User: What is the target, and where is the site?

Model: The target is the sporulation protein YqfC from Eubacteriales. The site is mostly strand, covering I47 to E53, R58, N60 and A75 to M78, along with the loop residues D79 and S80.

User: Here is the target sequence: MKKDMKDKKKEWVLGVMSSLEVPQETVLDIPIISFIGNREIAIENFISIVQYEEDIIRLNTTCGELAIEGKNLEAKSMDSEQIHIKGKIQSVSYGQKG

And the starting binder, a nanobody: QVQLVESGGGLVQAGGSLRLSCAASGSISSNNYMGWYRQAPGKQRELVATINSLGQTYYADSVKGRFTISRDNAKNTVYLQMNSLKPEDTAVYYCRHLQFVDGPLHEYWGQGTQVTVSS

In silico complex, binder last:
């Protein structure tokens, strides 16, 4: 189930990016950010954790440093491809592309 | 399982310096994140400084320019050099270790080392 949903997300992203004439190898490396309301966020294709606090989590990505601000933030699960964060999400922002 | 041992705390006059150490042992992954936090009596624990496995650092505004975090990956040890100490820096200082493996994040805390800065 989770692997099937990941494959469907990839196909959708590749379809959108092809219509925008974006190179596919660049698309496959970029972060994919998914929300469930304001209580969960999943980030696929992140590089590393820069900062991990209950009010801010910062991640390195190919699109720059992703800052997730909120309250009671906690990484629910993590693997080599994604991190799944729970809590009250107040803002998500990018820094400059690294 | 990771164990953390803090050292280097003590009593120091205002304007002085201390160097804290946190040695990590056990099953340590190469992709980890360590930091120093402090808690003064009657206050919530607060961030002081963090460092990841790539050497990227972050500092609380209250310690920028005075404190320096560093690490020795061969010894799995993190250091906090504290200069120009103020009475407001008085707290128990805790070492924190996060490591990234498939599945849940693993978080470990040390037992703390007391830092007391007299005026």

How should I read the results?

Model: All structures and binding effects here come from prediction, not from laboratory measurement. Numbering is sequential along each chain, with no antibody scheme. Each candidate makes replacements in the incumbent, the best binder so far. The starting nanobody has no reliable modelled placement on the target.

User: Take N52V+G103F+L105N, in CDR2 and CDR3, where the old residues have no established contacts. Describe the predicted binding consequence.

Model: Decline. This candidate also lacks a reliable placement, so contacts cannot explain the drop. The starting design stays.

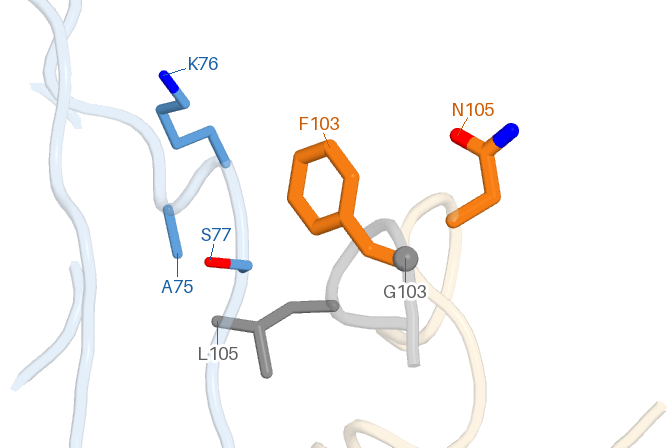
Binder replacements G103F+L105N with target A75, K76 and S77, showing old side chains in gray, new ones in orange and target residues in blue. Here and below, any dashes link polar atoms that lie close in one sampled model; a bond that most other predictions lack is treated as absent in the text.

User: L98V+F100I+P104Q changes three CDR3 residues with no known partners. Any predicted binding penalty?

Model: Yes, a penalty. Two hydrophobic side chains shrink and a rigid proline goes, but without a dependable pose the cause is unclear.

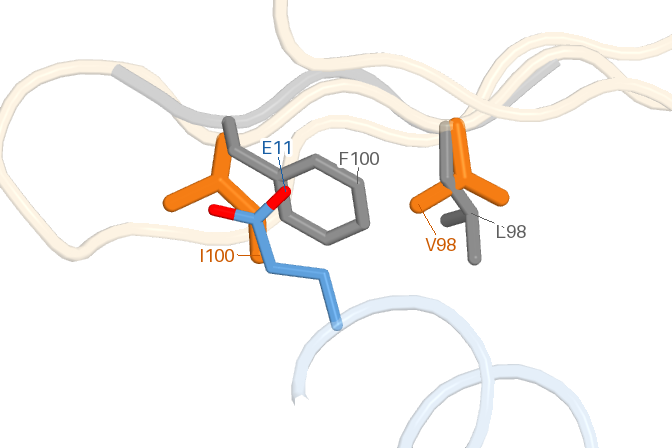
Binder replacements L98V+F100I with target E11.

User: Is P104W alone, at that same unplaced CDR3 proline, predicted to strengthen or weaken binding?

Model: To weaken it. Tryptophan offers a broad surface for packing, yet no convincing interface emerges.

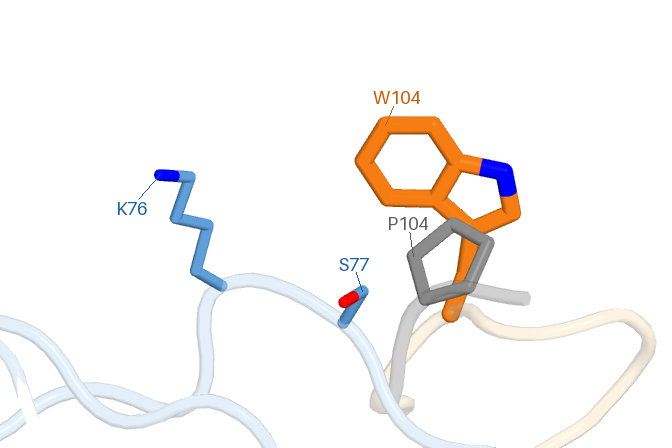
Binder replacement P104W with target K76 and S77.

User: N52K+L54Y alters two CDR2 residues without defined contacts. Tell me what it does to predicted affinity.

Model: Lowers it. Even with an added charge and an aromatic ring, the placement remains uncertain, as does the reason. The starting design is still the incumbent.

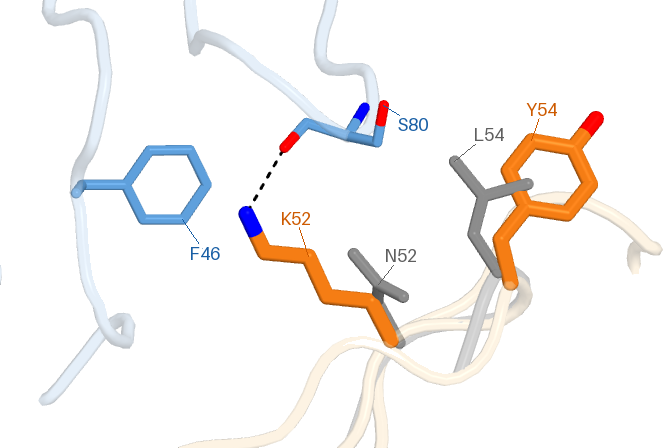
Binder replacements N52K+L54Y with target F46 and S80.

User: Q56D+F100Y+L105P spans CDR2 and CDR3, again with no established contacts to lose. Would it be expected to bind less well than the incumbent?

Model: No, it is predicted to bind better, and it becomes the incumbent. A credible pose appears. Binder D56 hydrogen bonds to target S48 and N60, Y100 rests against target I49, M78 and D79, and P105 against target A75 and M78. Aspartate is a good acceptor for those polar side chains, and the two rings plausibly cover hydrophobic surface, but the credit belongs to the set.

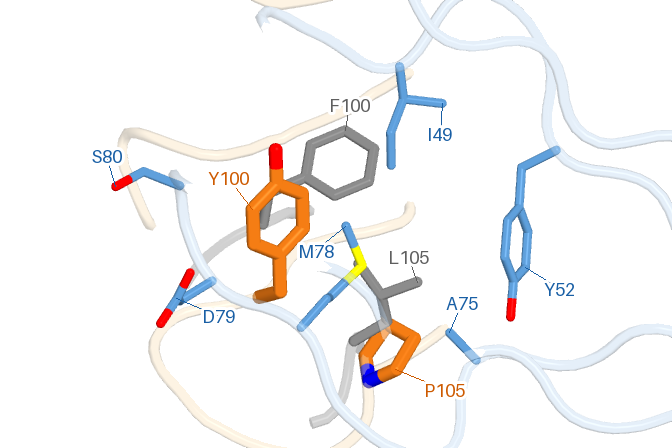
Binder replacements F100Y+L105P with target I49, Y52, A75, M78, D79 and S80.

User: D102G changes a CDR3 aspartate lying near target D79. What is the predicted effect on binding?

Model: Improvement. Binder G102 forms a backbone-to-backbone hydrogen bond with target M78, although binder P105 stops packing against that methionine. Removing the repulsion between two negative charges probably helps, and glycine may let the loop approach more closely. D102G is carried forward.

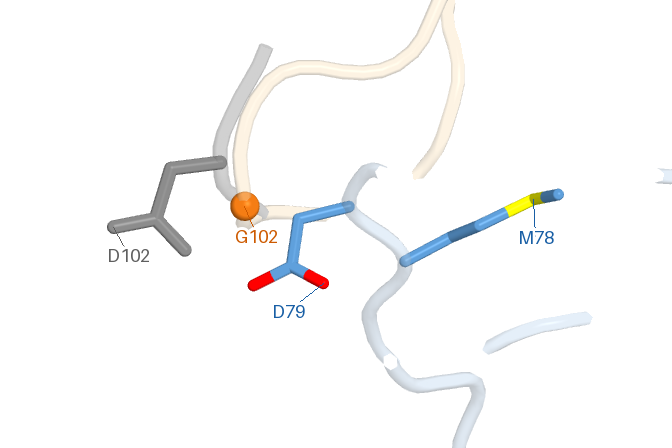
Binder replacement D102G with target M78 and D79.

User: In CDR1, Y33 lies against target I49 through Y52 and hydrogen bonds to the Y52 backbone. In CDR2, S53 has no lasting contact. Any predicted penalty from Y33L+S53I?

Model: None; it's a large bonus, and this becomes the incumbent. Binder L33 retains the packing on target I49, V50 and Q51 but gives up Y52, while I53 makes no lasting contact. Elsewhere, binder Y58 gains a hydrogen bond to target R58, and binder L54 loosens from target S48. The smaller leucine may let the surfaces settle together, though an indirect contribution from I53 cannot be excluded.

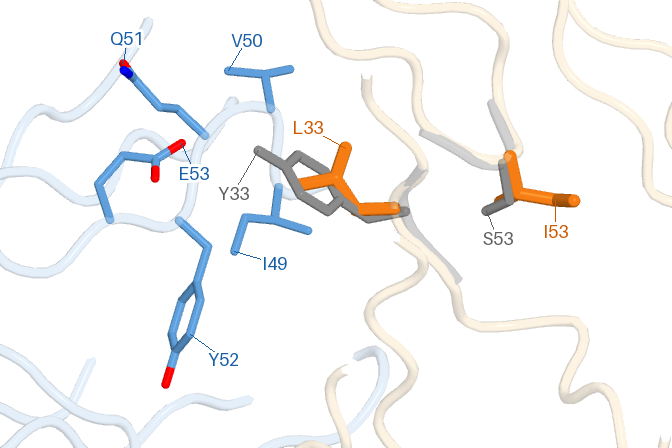
Binder replacements Y33L+S53I with target I49, V50, Q51, Y52 and E53.

User: Binder N52 hydrogen bonds to target S48 and the I49 backbone. In CDR3, R96 bonds to the target's Y52 backbone, and V101 grazes target M78 and D79. Is N52Y+R96H+V101S predicted to strengthen or weaken binding?

Model: To weaken it greatly, leaving no reliable pose. Tyrosine is probably too bulky to reproduce the asparagine's bonds, and histidine lacks arginine's reach, but their effects cannot be separated.

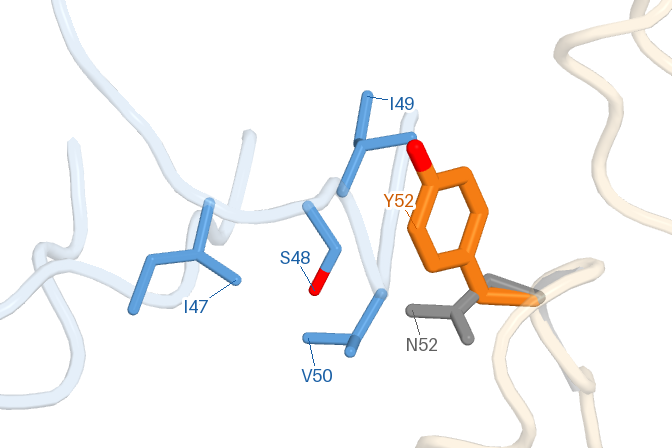
Binder replacement N52Y with target I47, S48, I49 and V50.

User: Binder L54 brushes target I47 and S48, G103 shares a backbone hydrogen bond with target M78, and P105 sits against target Y52 and A75. Tell me what L54S+G103S+P105Y does to predicted affinity.

Model: Lowers it sharply. None of the new residues holds a steady contact. Glycine and proline both have unusual backbone preferences, so replacing them may undo the CDR3 shape that fits against target M78.

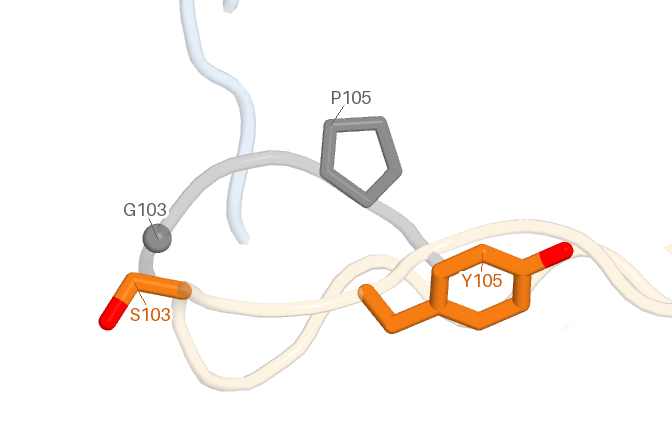
The binder around replacements G103S+P105Y.

User: In CDR2, T50 hydrogen bonds to the target's V50 backbone and L54 makes its light contact. Y100 covers target I49, M78 and D79. Would T50K+L54T+Y100H be expected to bind less well than the incumbent?

Model: Yes, far less well, with no dependable placement. A long, charged lysine is unlikely to mimic threonine's short hydrogen bond, and histidine offers less hydrophobic surface than tyrosine. Either could contribute.

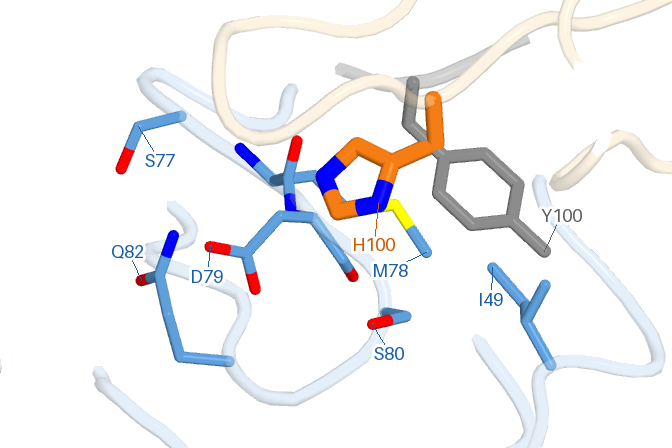
Binder replacement Y100H with target I49, S77, M78, D79, S80 and Q82.

User: L33H+L54V changes the leucine lying on target I49, V50 and Q51, and the one skimming target I47 and S48. A verdict on the predicted consequence?

Model: Decline. It is a steep one, and the pose becomes uncertain. Since binder L54 contributes little contact, I suspect the polar histidine fits poorly in leucine's place, but this pair does not isolate it.

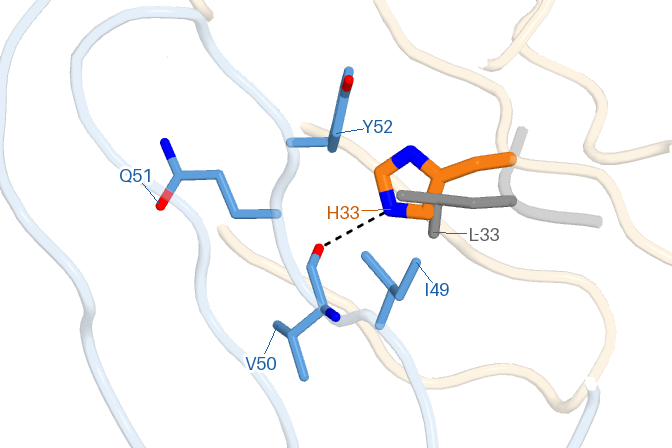
Binder replacement L33H with target I49, V50, Q51 and Y52.

User: M34, in CDR1, has no persistent contact with the target. Any predicted binding penalty from M34R?

Model: None, and no bonus either, so the incumbent stays. The arginine finds no steady partner, which probably explains the similar result. This position usually faces a nanobody's core, so a charge could still harm folding.

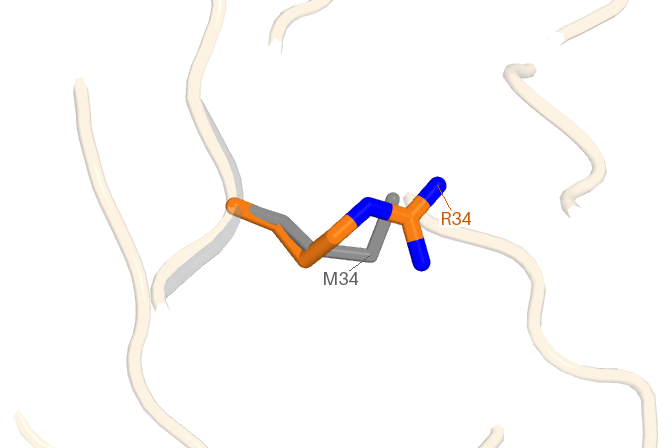
The binder around replacement M34R.

User: Binder N52 bonds to target S48 and I49, L54 is at the fringe beside them, and P104 leans on target K76. Is N52R+L54R+P104V predicted to strengthen or weaken binding?

Model: To weaken it severely, without a credible pose. Two long arginines may crowd the strand where asparagine fits, and valine removes a constraint on CDR3. No single replacement can be blamed.

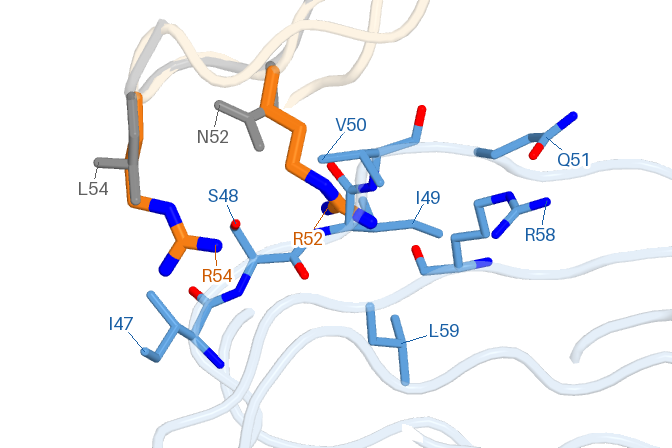
Binder replacements N52R+L54R with target I47 to Q51, R58 and L59.

User: Binder Y58, in CDR2, packs against target Q51 and R58 and hydrogen bonds to that arginine. R96 and G102 bond to the backbone of target Y52 and M78, respectively. Tell me what Y58A+R96H+G102I does to predicted affinity.

Model: Lowers it greatly, and no trustworthy pose remains. Alanine has neither ring nor hydroxyl, histidine is shorter than arginine, and branched isoleucine restricts the backbone. Three anchors are probably disturbed at once.

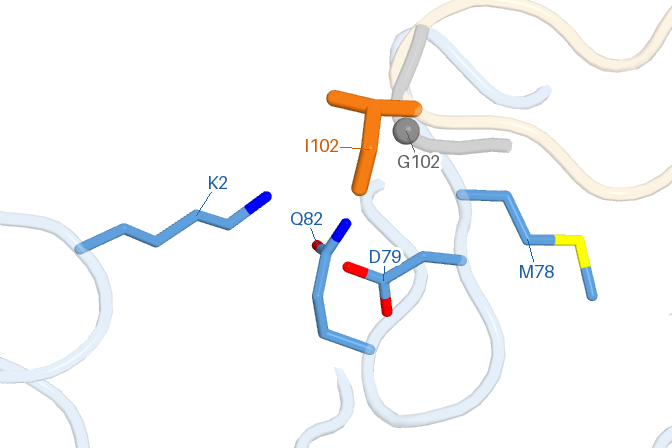
Binder replacement G102I with target K2, M78, D79 and Q82.

User: T50F+N52V+L54M changes the CDR2 residues bonded to target S48, I49 and V50, plus the lightly touching leucine. Would it be expected to bind less well than the incumbent?

Model: Yes, much less well, and its placement is unreliable. Neither phenylalanine nor valine can make side-chain hydrogen bonds, so the target's strand likely loses partners that hydrophobic bulk cannot replace.

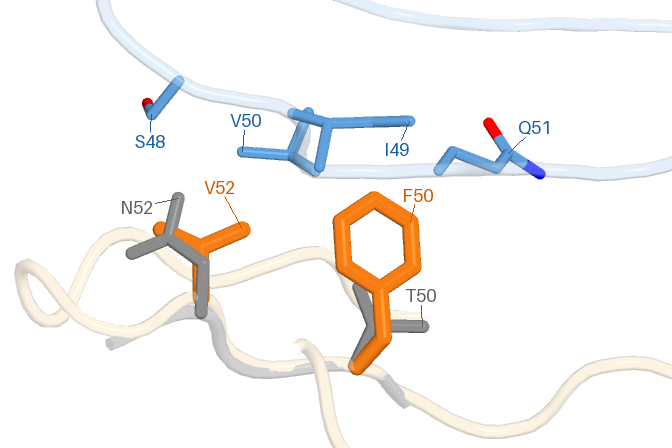
Binder replacements T50F+N52V with target S48, I49, V50 and Q51.

User: Binder L33 covers target I49 to Q51, L98 packs against target Y52, and G102 pairs with the target's M78 backbone. Describe the predicted consequence of L33I+L98P+G102A.

Model: Decline. The drop is large, with no convincing pose. Isoleucine and alanine look like mild changes but could spoil a close fit, while proline removes a backbone donor and may bend CDR3. Their shares are unknown.

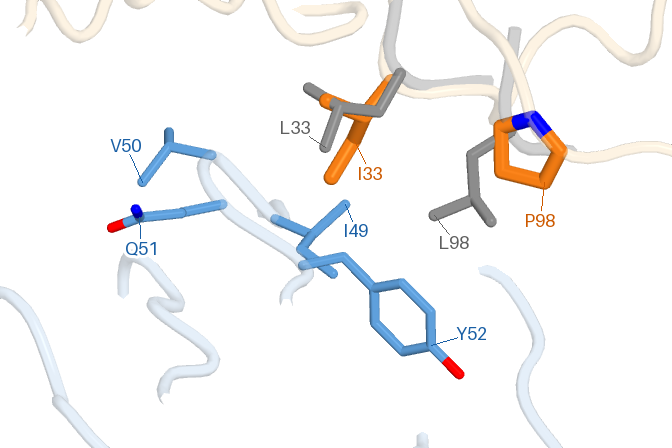
Binder replacements L33I+L98P with target I49, V50, Q51 and Y52.

User: T50Y changes only the threonine bonded to the target's V50 backbone. Any predicted penalty?

Model: Yes, a heavy one. Binder Y50 packs against target Q51 and E53 and hydrogen bonds to E53 and the Y52 backbone, while binder L54 regains packing on target S48. However, the bond to target V50 disappears, as does the one from binder Y58 to target R58. The large ring probably shifts the fit, and its new contacts do not compensate.

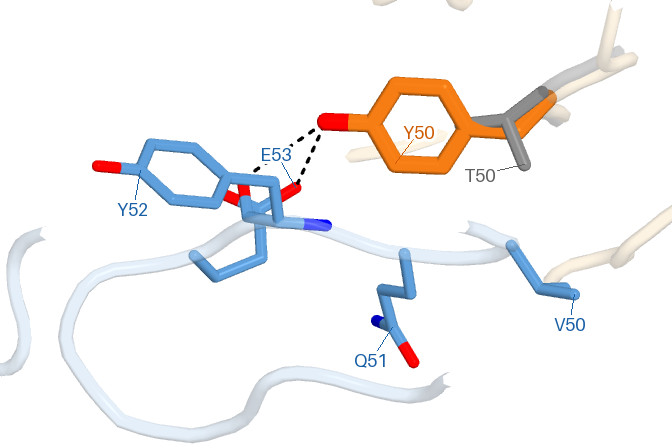
Binder replacement T50Y with target V50, Q51, Y52 and E53.

User: Which design comes out best overall?

Model: The one carrying Y33L+S53I+Q56D+F100Y+D102G+L105P. It has a confidently modelled interface and is predicted to bind far better than the start.

Its sequence is: QVQLVESGGGLVQAGGSLRLSCAASGSISSNNLMGWYRQAPGKQRELVATINILGDTYYADSVKGRFTISRDNAKNTVYLQMNSLKPEDTAVYYCRHLQYVGGPPHEYWGQGTQVTVSS

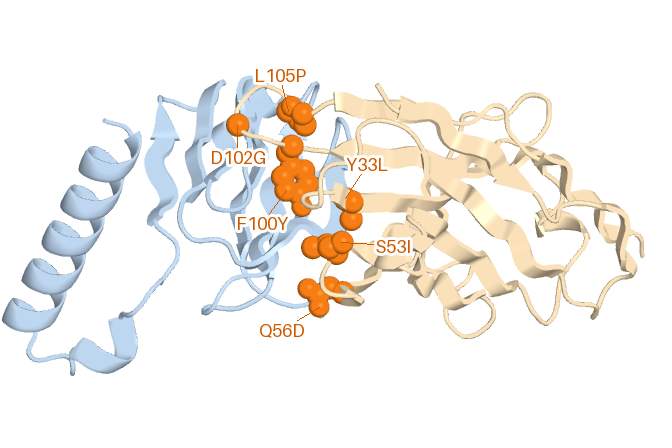
The final complex, with the target in pale blue, the binder in pale orange and side chains that differ from the start as orange spheres.

User: So what does this target want from a binder?

Model: The predictions favor small polar side chains along the target's S48 to V50 stretch: binder T50, N52 and D56, the last also reaching target N60. Beside them, binder L33 supplies compact hydrophobic packing, and Y58 offers a ring and hydroxyl to target Q51 and R58. The binder's framework helps too, with L47 against target Q51 and Y37 bonded to target E53.

In CDR3, they favor the long R96 reaching the backbone of target Y52, L98 packing against that tyrosine, and aromatic Y100 over target I49, M78 and D79. Binder G102 and G103 pair with the target's M78 backbone, while P104 rests on target K76 and P105 on target Y52 and A75.

The clearest things to avoid are a negative charge at binder position 102, near target D79, and bulk at binder position 50. Replacing binder N52 or R96, making position 33 polar, or disturbing the CDR3 glycines and prolines also looks unfavorable, though that evidence comes mostly from combined replacements.